# Designing a minibinder for a Streptomyces STAS domain protein

How can a binder cover exposed leucines while also satisfying the hydroxyls, amides and charges among them? That is the problem posed by this site on a STAS domain-containing protein from Streptomyces.

Target sequence: MTVNADRCHVEVQDQHEGIRVVVMAGEFDLDNAGPLRAAMDPQAPGVHRYVVDVSEVTFADSITLTILLQATLAREVVLAGPQPPHLAQLLRLTGADRVFAHAPSVAEGRTMVVPPR

Starting minibinder, 92 residues: GAEERAELIENVLAIFIRMMFRGGVGFPPIYEEPGPPLTKGEMREALEEYEEQYKRLEELKKKEKRPQRLRVIEALLSHARDIMEELKKALQ

Predicted starting complex, target first:
């Protein structure tokens, strides 16, 4: 599933064996949070882990972070790929960098061990 | 439940969101053109709001046993402490 907005792109790239790969790219804020909220639905059937490729995120805000935090309370969430500077700063300032599992790539995010919820 | 999780996240982040709109103390604004800087009155109000949420988070922490929920609570407590410290310094 691909959802496009002028400033952001969210793609459900794959869902296999209970792992959903979500690709985030561009600028995320309140005005375009809907596609991310849909892709990261905490109640999505058949999903036990989200692997979220964050490598192309150029801007994110606290609404974006809230969506990801709500997902991690319900399912495993791995942030995959190198974190762009703005996102890394948001995660550090809020302490959320200690909440998510982190992987260097989507492939490693699929298979890594995540601490119990 | 779901209402408690939503309240946990929203309570702590709501104050942060407001400060990020305004070019806050020690924090970069989220938007390209932030609003005017916080006044000292606004800083005092924000500090009082954070102190209230901090107390609530400590109470929730005492009740919570699920590890991921505790990790989120601990992150929000750490966040609130950092912001309260910055506000107190700015209000000196």
């Amino acid at each position: 599933m691909t959802v496009n907005a002028d400033r952001c792109h969210v793609e459900v790239q794959d869902q296999h064996e209970g792992i959903r790969v979500v690709v985030m790219a561009g600028e995320f804020d309140l005005d375009n949070a809907g596609p991310l909220r849909a892709a990261m639905d905490p109640q999505a059937p058949g999903v036990h882990r989200y692997v979220v490729d964050v490598s192309e995120v150029t801007f994110a805000d606290s609404i974006t972070l809230t969506i990801l935090l709500q997902a991690t309370l319900a399912r495993e969430v791995v942030l995959a790929g190198p974190q762009p500077p703005h996102l890394a700063q948001l995660l550090r300032l809020t302490g959320a960098d200690r909440v998510f599992a982190h992987a260097p790539s989507v492939a490693e995010g699929r298979t890594m061990v995540v601490p119990p919820r | 439940g779901a209402e408690e999780r939503a309240e946990l996240i929203e309570n702590v982040l709501a104050i942060f969101i407001r400060m990020m709109f305004r070019g806050g103390v020690g924090f970069p604004p989220i938007y390209e053109e932030p609003g005017p800087p916080l006044t000292k009155g606004e800083m005092r109000e924000a500090l009082e709001e954070y102190e209230e949420q901090y107390k609530r988070l400590e109470e929730l922490k005492k009740k919570e046993k699920r590890p991921q929920r505790l990790r989120v609570i601990e992150a929000l407590l750490s966040h609130a402490r950092d912001i309260m410290e910055e506000l107190k310094k700015a209000l000196q």

All structures, and whether each change helps or harms binding, are computed predictions that no measurement has confirmed. Each design alters the binder's running best, initially the starting sequence.

## Leucine 13 to glutamine

Problem: What follows from changing leucine 13 to glutamine in the binder's first helix?

Solution: The design underperforms the running best by a wide margin in silico and is dropped. Leu13 lightly touches target Ser62, Thr66 and Leu69, whereas the glutamine variant cannot be placed reliably. A polar amide is probably costly to bury here.

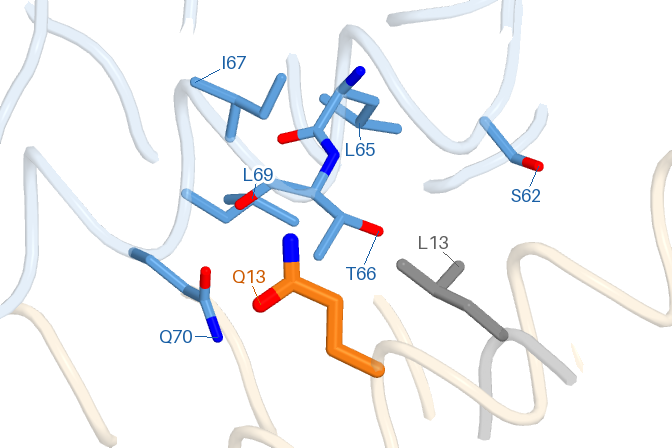
Leucine 13 to glutamine, overlaid on the earlier pose, with the old side chain gray, the new one orange and target residues, including Ser62, Thr66 and Leu69, blue. These views use one predicted model apiece and draw its polar contacts as dashes; a bond that most other predictions lack is treated as absent in the text.

## Phenylalanine 21 to arginine

Problem: How does changing phenylalanine 21 to arginine, further along that helix, fare?

Solution: It outperforms in silico and becomes the running best. Phe21 has no lasting target contact, while Arg21 just reaches target Asp61. Bringing a positive charge near that carboxylate may explain the gain.

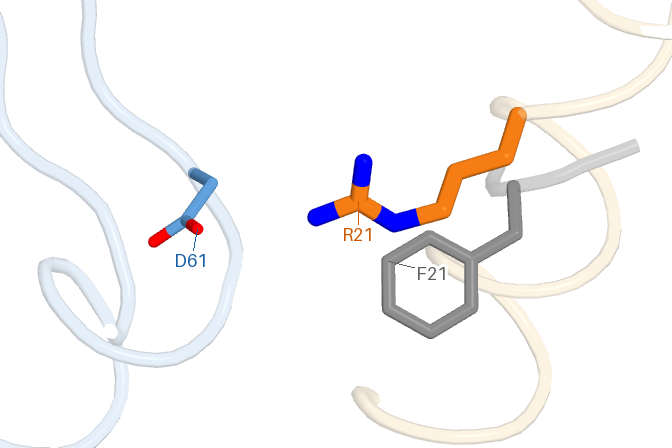
Phenylalanine 21 to arginine, with target Asp61.

## Isoleucine 17 to valine, histidine 79 to aspartate

Problem: What happens when isoleucine 17 to valine accompanies histidine 79 to aspartate?

Solution: The pair underperforms severely in silico and is discarded. Beforehand, first-helix Ile17 rests against target Asp61 and Ser62, while third-helix His79 hydrogen-bonds to the target's Leu93 backbone and meets Thr94. Afterward, no dependable pose emerges. Aspartate may fail to replace that bond, but neither change is tested alone.

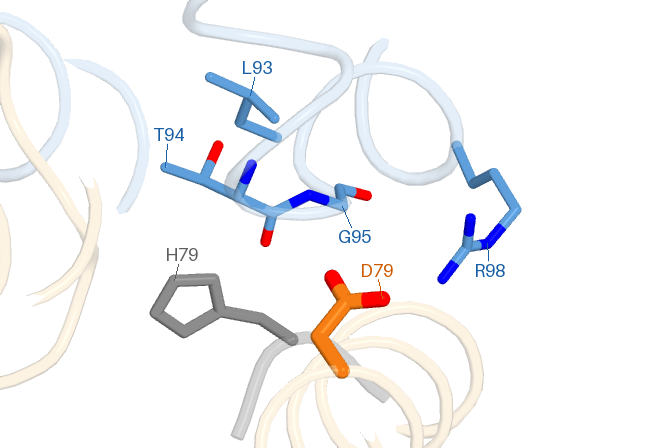
Histidine 79 to aspartate, overlaid on the earlier pose, with target Leu93, Thr94, Gly95 and Arg98.

## Glutamate 32 to proline

Problem: Does changing glutamate 32 to proline in a binder loop matter?

Solution: Performance is about level in silico, so Glu32 stays. The glutamate has no stable target partner, and proline only grazes target Phe59, apparently too lightly to count.

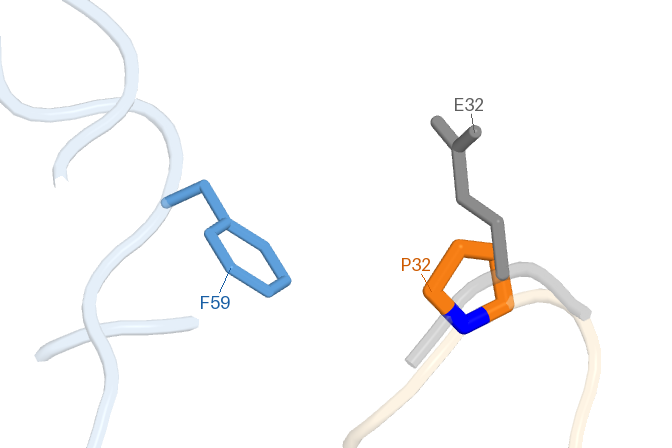
Glutamate 32 to proline, with target Phe59.

## Isoleucine 17 to glutamate

Problem: What does changing isoleucine 17 to glutamate do?

Solution: This design greatly outperforms the running best in silico and replaces it. Where isoleucine only lies against target Asp61 and Ser62, glutamate hydrogen-bonds to both the side chain and backbone of Ser62. Those bonds seem to outweigh the nearby negative charge of Asp61. Binder Ala6 and Ile9 also gain contact with target Gln70, including a hydrogen bond from the Ala6 backbone.

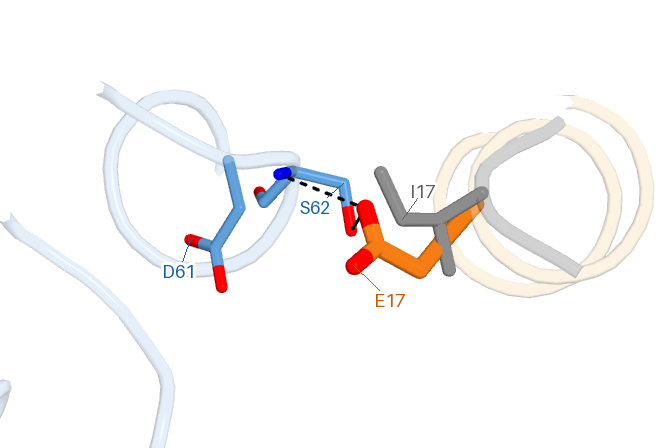
Isoleucine 17 to glutamate, with target Asp61 and Ser62.

## Glutamate 10 to threonine

Problem: How does the first helix take a change of glutamate 10 to threonine?

Solution: The result is a near tie in silico, and Glu10 remains. Its hydrogen bond to target Gln70 gives way to faint contacts with Thr66 and Gln70, and binder Ala6 and Ile9 lose Gln70 too. Binder Val72 regains target Val99, which may compensate.

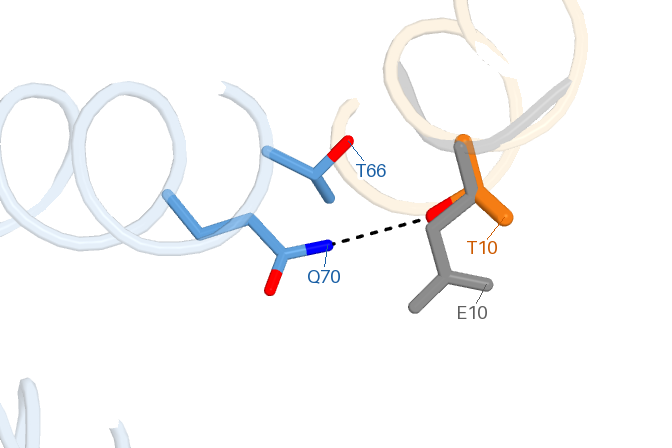
Glutamate 10 to threonine, with target Thr66 and Gln70.

## Alanine 75 to glycine

Problem: What comes of changing alanine 75 to glycine in the third helix?

Solution: It underperforms in silico and is not kept. Alanine sits against target Gly95, whereas glycine merely brushes target Thr94. The binder shifts, and its Ala6 and Ile9 lose target Gln70. The methyl group probably helps seat the helix, which glycine may also loosen.

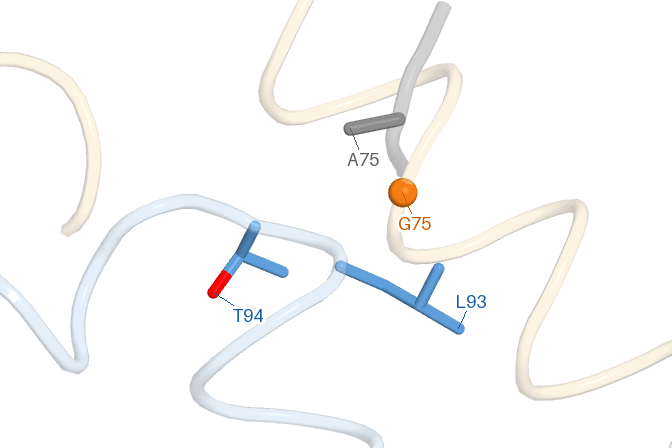
Alanine 75 to glycine, with the old binder overlaid on the new pose beside target Leu93 and Thr94.

## Leucine 13 to glycine

Problem: What is the effect of changing leucine 13 to glycine?

Solution: In silico the design underperforms heavily, so leucine stays. The backbone hydrogen bond to target Ser62 survives, but packing against target Leu65, Thr66 and Thr94 disappears. Together with the glutamine result, this suggests that the position needs nonpolar bulk.

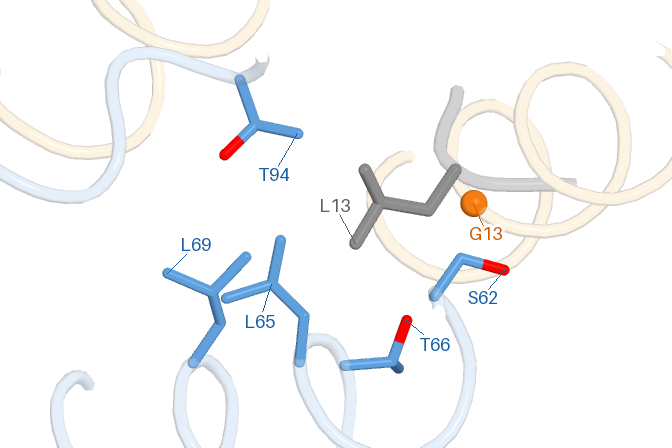
Leucine 13 to glycine, with target Ser62, Leu65, Thr66, Leu69 and Thr94.

## Glutamine 53 to glutamate, arginine 69 to methionine

Problem: How do glutamine 53 to glutamate and arginine 69 to methionine fare together?

Solution: They underperform in silico, and both are dropped. Binder position 53, in the second helix, has no steady partner on the target either way, and position 69 meets target Leu73 in both forms. Binder Arg5 loses Leu73 while binder Val72 gains target Val99. These contacts do not clearly explain the decline.

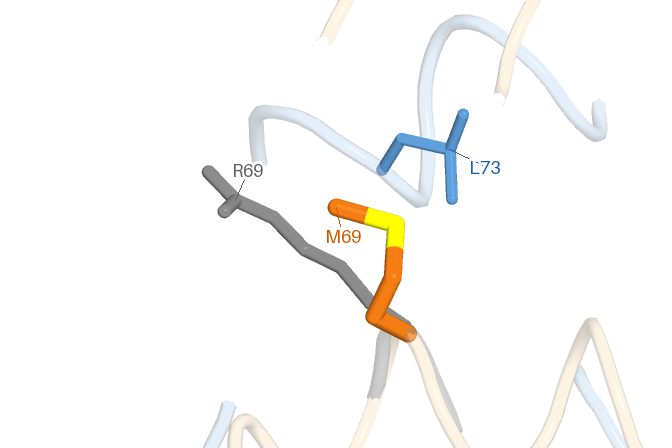
Arginine 69 to methionine, with target Leu73.

## Proline 28 to histidine

Problem: What does changing proline 28 to histidine bring?

Solution: The design roughly matches the running best in silico and is set aside. Either loop residue only skims target Gln89. Binder Arg21 forms a salt bridge with target Asp61, without evident overall benefit.

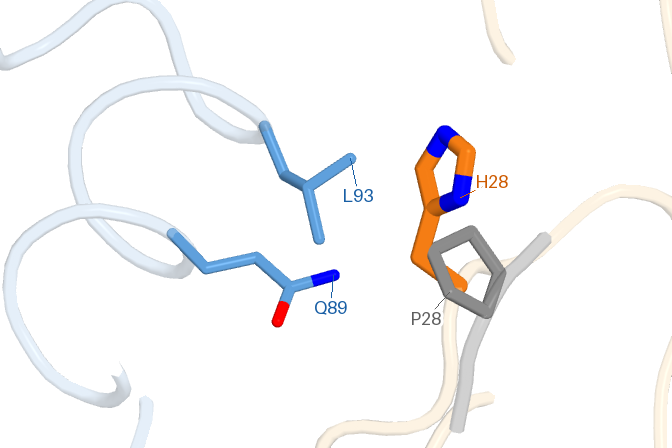
Proline 28 to histidine, with target Gln89 and Leu93.

## Arginine 5 to lysine, tyrosine 31 to phenylalanine

Problem: What results from pairing arginine 5 to lysine with tyrosine 31 to phenylalanine?

Solution: Little moves in silico, and neither change is adopted. Lysine keeps the contact with target Leu73, and phenylalanine keeps those with target Phe59 and Asp61. The tyrosine hydroxyl therefore looks dispensable.

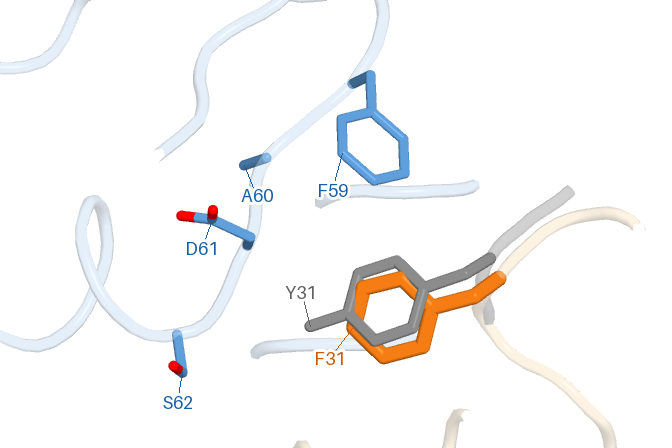
Tyrosine 31 to phenylalanine, with target Phe59, Ala60, Asp61 and Ser62.

## Arginine 66 to glutamine

Problem: Where does changing arginine 66 to glutamine leave the design?

Solution: It is about even in silico, so Arg66 stays. In this loop, glutamine settles against target Arg117, which arginine scarcely reaches. Removing a like charge might ease that approach, but no advantage follows.

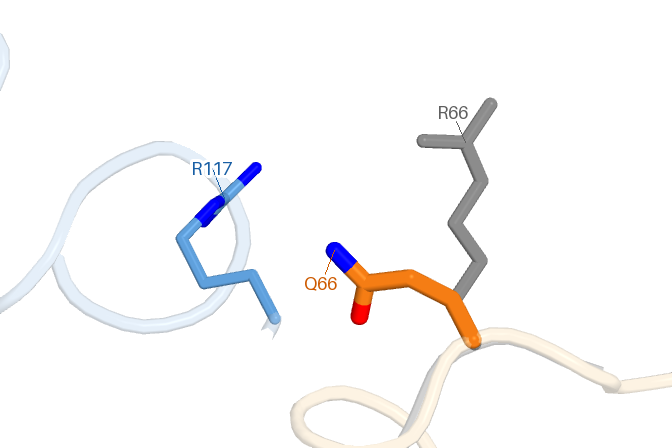
Arginine 66 to glutamine, with target Arg117.

## Isoleucine 30 to tyrosine, arginine 71 to isoleucine

Problem: What happens with isoleucine 30 to tyrosine plus arginine 71 to isoleucine?

Solution: The pair draws level in silico and is not carried forward. Ile30 touches target Leu93 and bonds through its backbone to His86. Tyrosine instead contacts target Phe59, His86, Gln89 and Leu90 and hydrogen-bonds to the Ala60 backbone. Binder position 71 trades a bond to the target's Pro116 backbone for packing against Val99. Gains and losses may cancel.

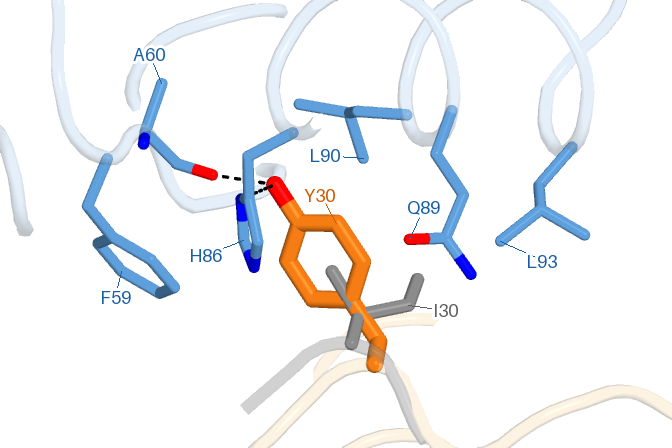
Isoleucine 30 to tyrosine, with target Phe59, Ala60, His86, Gln89, Leu90 and Leu93.

## Arginine 5 to leucine, isoleucine 83 to phenylalanine

Problem: How does arginine 5 to leucine fare alongside isoleucine 83 to phenylalanine?

Solution: The combination outperforms in silico and becomes the running best. Leu5 keeps the contact with target Leu73, now without a charge, and Phe83 lightly reaches target Leu93, where isoleucine has no lasting contact. Binder Phe16, Tyr31 and Val72 gain target Leu90, His86 and Val99 respectively, though binder Leu13 loses its backbone bond and Arg69 its Leu73 contact. A better nonpolar fit is plausible, but neither change can be credited alone.

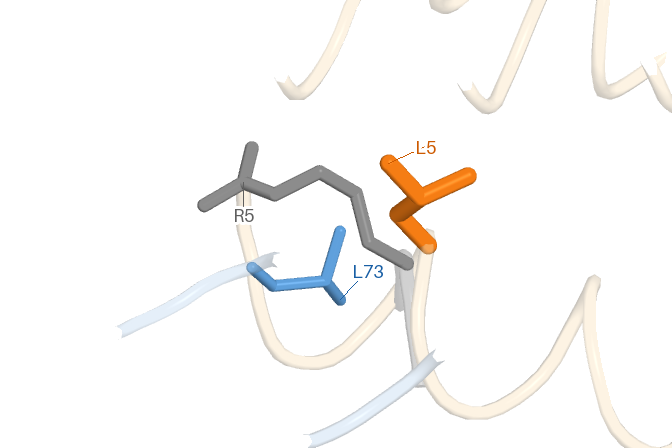
Arginine 5 to leucine, with target Leu73.

## Tyrosine 31 to histidine

Problem: What follows from changing tyrosine 31 to histidine?

Solution: The two designs are comparable in silico, and tyrosine is retained. Tyr31 lies against target Phe59 and His86, while histidine only grazes Phe59. New packing elsewhere, such as binder Gln68 against target Thr72, may offset the loss.

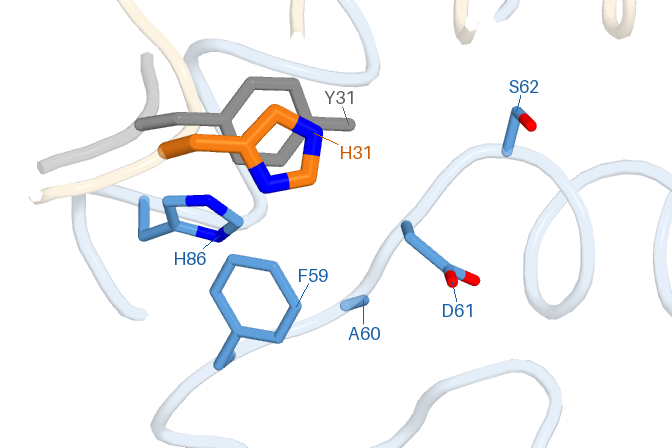
Tyrosine 31 to histidine, with target residues including Phe59 and His86.

## Valine 72 to methionine

Problem: What does changing valine 72 to methionine do in the third helix?

Solution: It performs much the same in silico, so valine stays. Methionine keeps target Leu73 and Val99 and adds Leu69, but binder Ala75 loses target Gly95. The extra length seems tolerated without being useful.

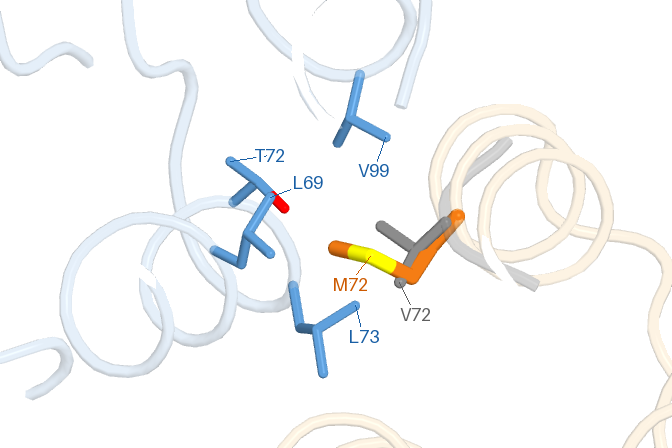
Valine 72 to methionine, with target Leu69, Thr72, Leu73 and Val99.

## What does this target want from a binder?

The overall best design combines arginine 5 to leucine, isoleucine 17 to glutamate, phenylalanine 21 to arginine and isoleucine 83 to phenylalanine. It far outperforms the start in silico, with a confidently predicted interface.

Final sequence: GAEELAELIENVLAIFERMMRRGGVGFPPIYEEPGPPLTKGEMREALEEYEEQYKRLEELKKKEKRPQRLRVIEALLSHARDFMEELKKALQ

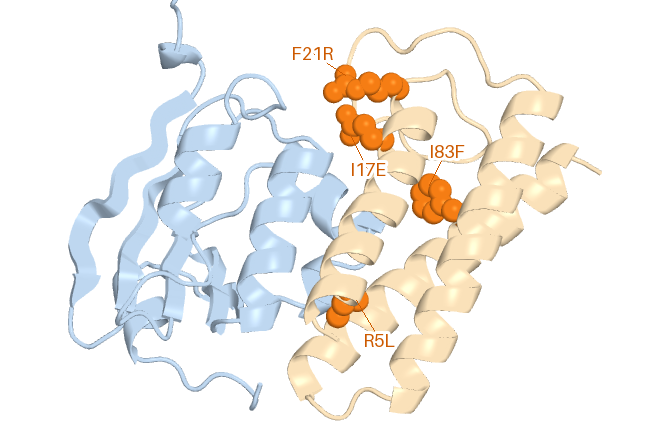
The final complex, with the target pale blue, the binder pale orange and side chains that differ from the start as orange spheres.

The predictions favor a nonpolar face on the first helix, where binder Leu5, Ile9, Leu13 and Phe16 cover the target's leucines and threonines. Beside it they favor glutamate at binder position 17, accepting hydrogen bonds from target Ser62, and arginine at 21, near target Asp61.

On the binder's third helix, the modelled interface uses Val72 against target Leu73 and Val99, a small Ala75 against target Gly95, and hydrogen bonds from Gln68, Arg71 and His79 to the target backbone. Phe83 is favored in company with Leu5. The binder's loop positions tolerate the changes tried, and extra contacts there bring no predicted gain in binding.

The predictions argue against glutamine or glycine at binder position 13 and glycine at 75. They also disfavor Val17 with Asp79 and Glu53 with Met69, each judged only as a pair.